# A minibinder against a PqqD family protein

We start from an 86-residue minibinder: SIKLDSKFLRKGVKLYKRMYRKDPEKLKRIVNAYKEEEESGDYYAVPYAKFLEQAREAAIEEGDEELLEGAEELLELLDEAVEESQ

Its target is a PqqD family protein from Novosphingobium sp. TH158: MAMTEHTRISRRETVVSADVSDDAILLDIDSGYFFQLNRTAARIWRLLETPQTLGELTHSLRSSFPADGDAIPADLHVFVADLVDRGIVVAAAG

Predicted structure:
Amino acid sequence: MAMTEHTRISRRETVVSADVSDDAILLDIDSGYFFQLNRTAARIWRLLETPQTLGELTHSLRSSFPADGDAIPADLHVFVADLVDRGIVVAAAG
Amino acid sequence: SIKLDSKFLRKGVKLYKRMYRKDPEKLKRIVNAYKEEEESGDYYAVPYAKFLEQAREAAIEEGDEELLEGAEELLELLDEAVEESQ
């Protein structure tokens, strides 16, 4: 699926998460994996407590990491695509 | 289809947090030994069975009976779920 700024991202309901310091861990019922998210990824995961579009995520991240603003859309796209491939978020057309 | 429930996963989170509080550098070494890198570089995927096996080994080495019981319980549940899926 081609992702745009209007693509809606939501957590898959079978994933359990917990914060550990600034990081997060996710355990996925279906895959048999856990995932250790760094501080940036954990921030994105927390924003996804409610469904967000890629545009909304980009906006929020630019507010949090102003020095990295130009790179955020591409970095976010790669990260979200990885999560979709792992089956821990769902991407839907906006 | 493996049937693991949220209770199993919450116990796994609890066990992870205990290891983190006790020796975060050792936990980091265990994760790094089994992590699978992703293209983004912002997270690591770790096979849960390998993590639980290392938690058991750490518990034995440290004489931590609570951690040992937790790790062994989770490994047994995982093994049963895998066998039922075959």

The binder's second strand pairs with the target's backbone at F34 and Q36. Its first helix lies across a hydrophobic face formed by target V16, V20, I25 and L27, while binder Y43 reaches toward the target helix bearing F79 and L83. Every structure and binding effect here is computed rather than measured, so any could be mistaken.

## Around target Y33 and F34

We begin with D to P at position 5 and Y to A at position 48, a pair predicted to be strongly advantageous. In the third helix, A48 gives up tyrosine's contact with target L27, but still touches target F34 and keeps its backbone hydrogen bond to target G32. P5, in a loop, only grazes target Q36, while nearby K7 and F8 settle onto target V20. Removing the ring may make room for the first helix, though proline could also contribute. This mutant becomes the current lead.

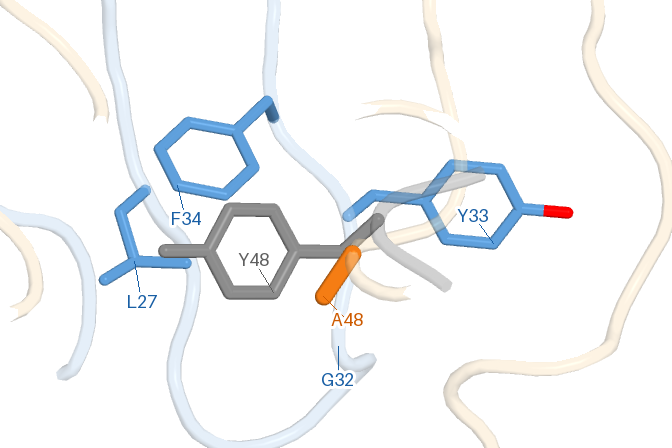
Y to A at position 48, with the old side chain gray, the new one orange, and target L27, G32, Y33 and F34 blue. Here and below, any dashes link polar atoms that lie close in one sampled model; a bond that most other predictions lack is treated as absent in the text.

Adding Y to E at position 34 and E to V at position 38 is predicted to be advantageous. Binder position 34, in a loop, has no lasting contact either way. In the first strand, V38 trades a salt bridge with target R86 for light contact with target Y33 and R86, and binder K35 gains a hydrogen bond to target S31. These contacts don't clearly explain the gain. We carry both mutations forward.

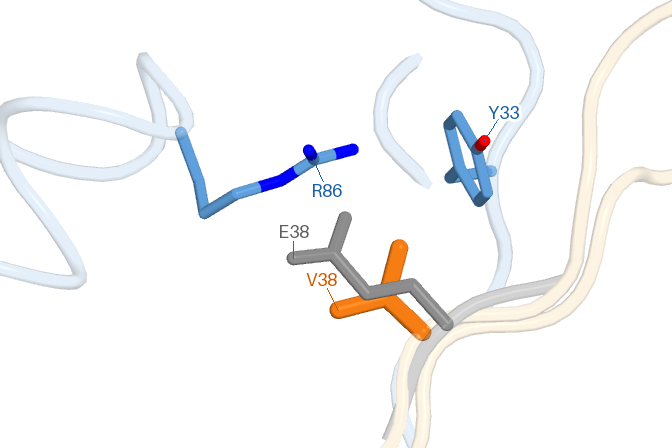
E to V at position 38, beside target Y33 and R86.

With L to F at position 27 and E to L at position 36, the predicted effect is damaging. L36 preserves the backbone hydrogen bond to target Y33. In the second helix, however, F27 loses target I29 and R29 loses its salt bridge to target D30, suggesting a poorer fit against that target loop. We keep the current lead.

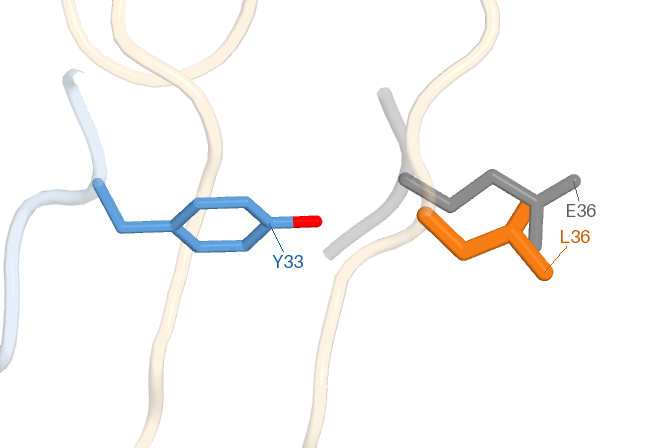
E to L at position 36, beside target Y33.

## The helices on the target's sheet

Next, K to Y at position 11 and F to Y at position 51 are predicted to be severely damaging. Y11 still touches target V20 but loses lysine's hydrogen bond to the backbone of target D19. In the third helix, Y51 stays against target I25 and F34, where burying a hydroxyl may be costly.

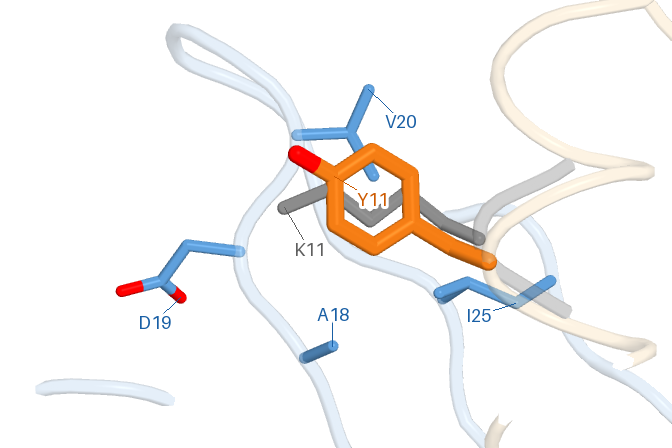
K to Y at position 11, near target D19 and V20.

Y to W at position 16 with F to L at position 51 is computed to be damaging. Y16 rests on target L27 and F34, whereas W16 merely brushes that leucine. L51 keeps target F34 but loses target I25. Both mutations thin the hydrophobic contact, which may explain the result.

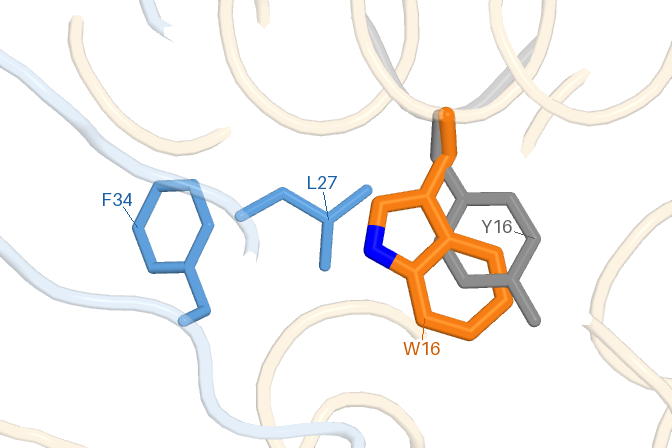
Y to W at position 16, beside target L27 and F34.

The combination of I to M at position 30 and F to W at position 51 is predicted to be tolerated, with essentially no change. M30, in a loop, adds target S31 to its contact with target G32. W51 keeps target F34, exchanges target I25 for L27, and hydrogen-bonds to the target's G32 backbone. Hydrogen bonds lost at binder K11 and K35 may offset these gains. The current lead stands.

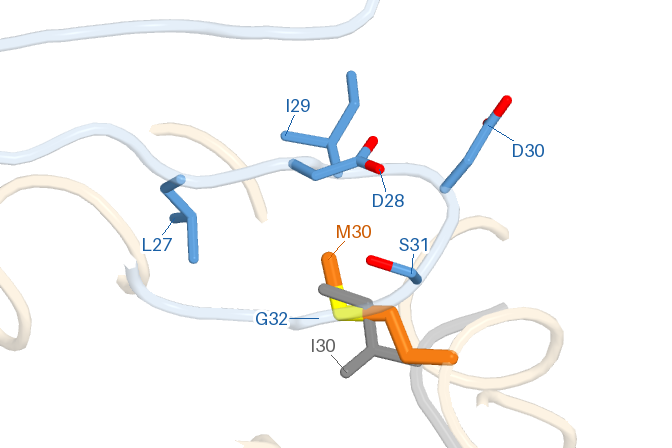
I to M at position 30, along target L27 through G32.

Severe damage is predicted for L to W at position 15 with E to M at position 36. L15 lies on target V16 and S17, but W15 meets target I29 and G32 in a shifted pose. M36 loses the backbone bond to target Y33. The bulky indole may not fit leucine's place.

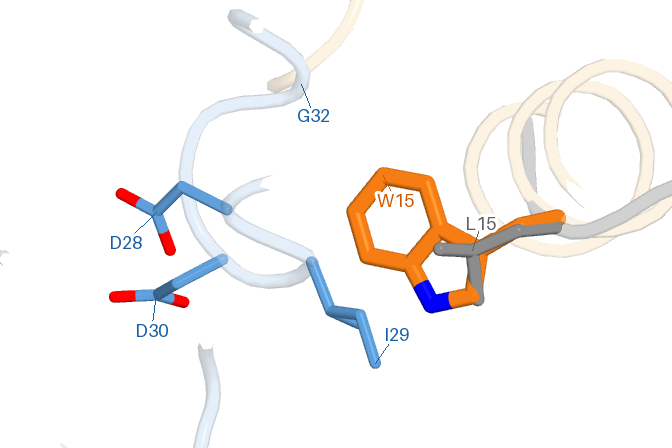
L to W at position 15, near target I29 and G32, with the old binder laid onto the new pose.

## The strands and their neighbors

V to I at position 38 and V to D at position 46 make a mutant predicted to be damaging. I38 sits more fully on target Y33 and R86. D46 retains the backbone pairing but puts a charge against target F34, probably a poor partner for it. The binder also shifts.

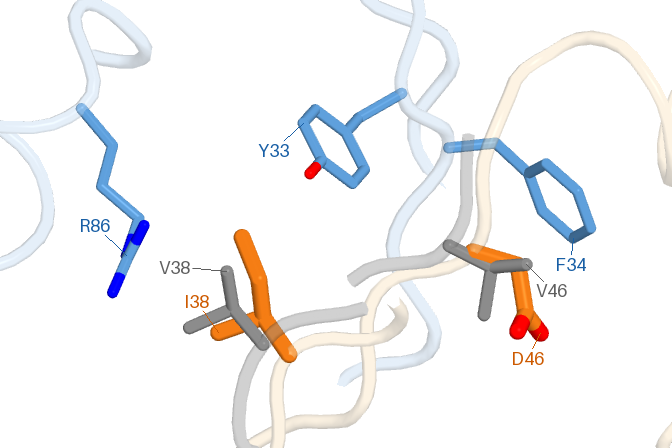
V to D at position 46 and V to I at position 38, with target Y33, F34 and R86.

K to A at position 26 with A to S at position 45 is expected to be highly damaging. A26 no longer reaches target I29. S45 keeps target F35 and gains a hydrogen bond to target R86, but loses target Y33. An added polar bond apparently need not repay lost nonpolar contact.

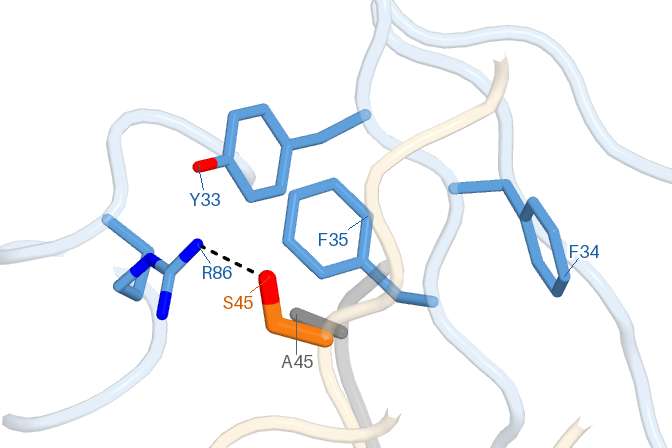
A to S at position 45, among target Y33, F35 and R86.

For Y to I at position 44 and F to I at position 51, the prediction is heavy damage. The strand's backbone bond to target Q36 survives, but I51 loses target I25 and only skims target F34 as the binder moves. Position 51 may need a ring to span that surface.

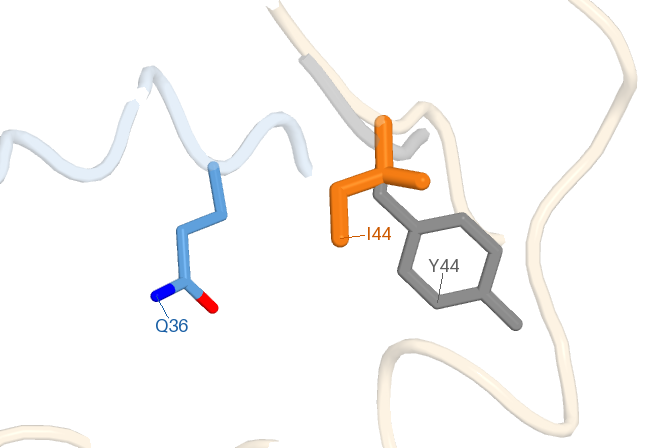
Y to I at position 44, beside target Q36.

Now take G to W at position 12 and L to Y at position 27, predicted to be very damaging. G12 lightly touches target I25 and F34, while W12 presses on target L27 and F34 in an altered pose. Y27 loses target I29. Tryptophan may crowd a spot where glycine lets the helix lie close.

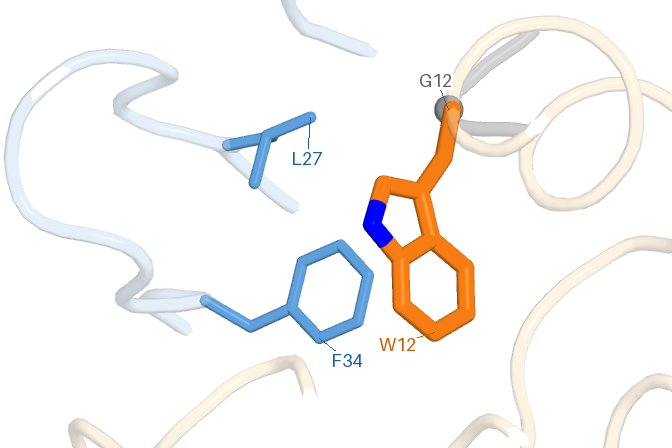
G to W at position 12, near target L27 and F34, with the old binder laid onto the new pose.

Pairing K to I at position 26 with Y to H at position 44 is predicted to be severely damaging. H44 keeps the backbone bond to target Q36, but I26 loses target I29, and binder K7 and F8 leave target V20. The local contacts don't explain why the pose changes.

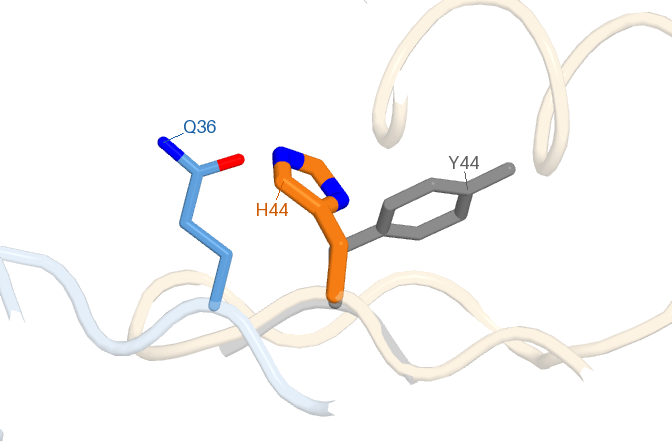
Y to H at position 44, beside target Q36.

R to S at position 29 with F to L at position 51 is modelled as strongly damaging. S29 gives up the salt bridge to target D30, L51 again loses target I25, and the binder repositions. The earlier L51 mutant suffers less, hinting that the salt bridge matters, though its partner mutation differs.

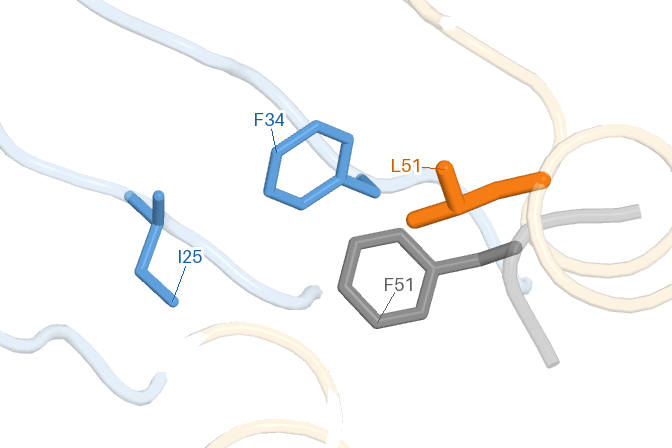
F to L at position 51, beside target I25 and F34.

## The first helix and the loop between the strands

F to V at position 8 and Y to F at position 16 are predicted to be highly damaging. F8 spans target V20, D23, I25 and Q36, whereas V8 holds none of them. As the pose changes, F16 moves from target L27 and F34 to target I25. Valine may be too small to anchor the helix.

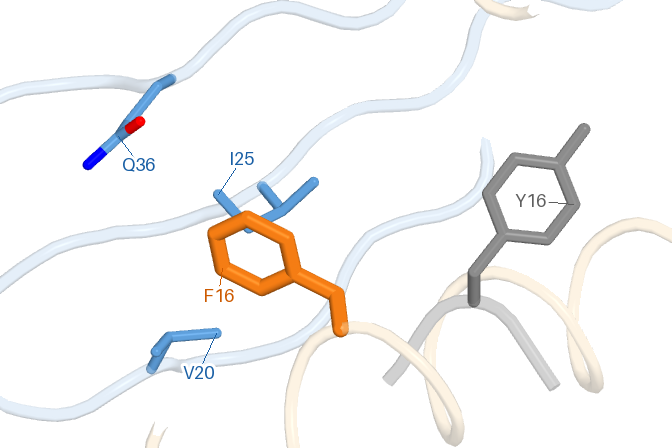
Y to F at position 16, with target V20, I25 and Q36, and the old binder laid onto the new pose.

Y to L at position 16 and D to F at position 42 are predicted to be advantageous. L16 retains target L27 and F34. F42 gives up aspartate's side-chain hydrogen bond to target N38, keeps the backbone one, and extends from target F79 onto D75 and V78. Broader coverage of that helix plausibly helps, although neither mutation is tested alone. This becomes the current lead.

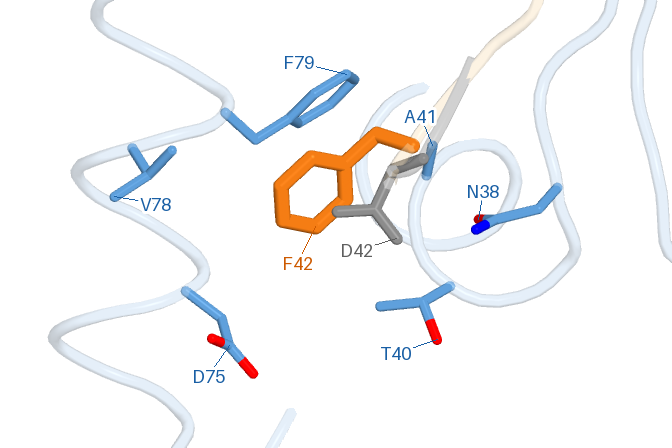
D to F at position 42, near target N38, D75, V78 and F79.

From there, L to I at position 15 with F to I at position 42 is predicted to be severely damaging. I15 keeps target V16 but exchanges target S17 for A18 and L27. I42 keeps target N38 and F79, but leaves target D75 and V78 for D82 and L83. Both positions remain hydrophobic, so shape seems to matter. Neither mutation is kept.

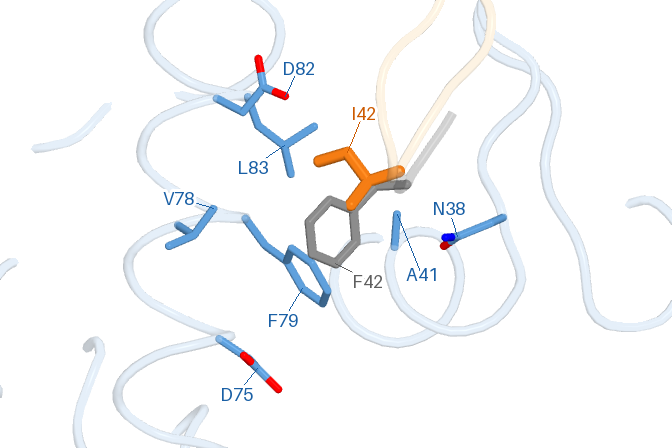
F to I at position 42, with target D75, V78, F79, D82 and L83.

## The interface as a whole

The best design carries P5, L16, E34, V38, F42 and A48, and is predicted to bind far better than the start: SIKLPSKFLRKGVKLLKRMYRKDPEKLKRIVNAEKEEVESGFYYAVPAAKFLEQAREAAIEEGDEELLEGAEELLELLDEAVEESQ

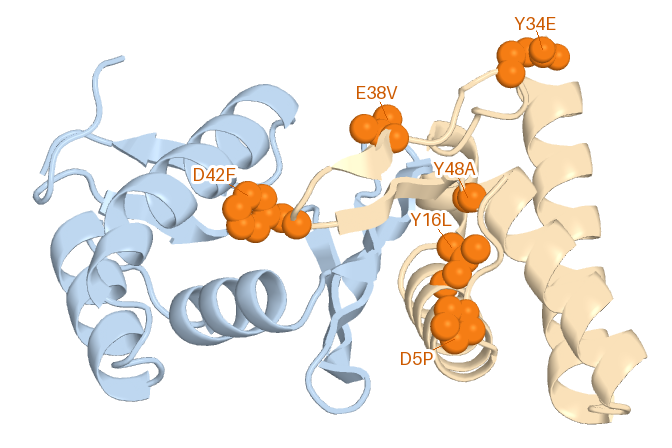
The final complex, with the target pale blue, the binder pale orange, and side chains that differ from the start as orange spheres.

So what does this target want? Because the mutations come in pairs, individual preferences are inferences. The predictions favor backbone pairing from binder positions 42, 44, 46 and 48 to target N38, Q36, F34 and G32. Along that stretch, they favor phenylalanine at 42, tyrosine retained at 43 and 44, and small nonpolar side chains at 45, 46 and 48.

Over the target's sheet, they favor binder F8, a tiny G12, leucines at 15 and 16, and phenylalanine or possibly tryptophan at 51. At the rim, they favor keeping binder K11, K26 and R29, the last opposite target D30.

They disfavor polar substitutions at 45 and 46, tryptophan at 12, 15 or 16, aromatics at 27, aliphatic residues or tyrosine at 51, and changes that pull binder K7 and F8 away from target V20.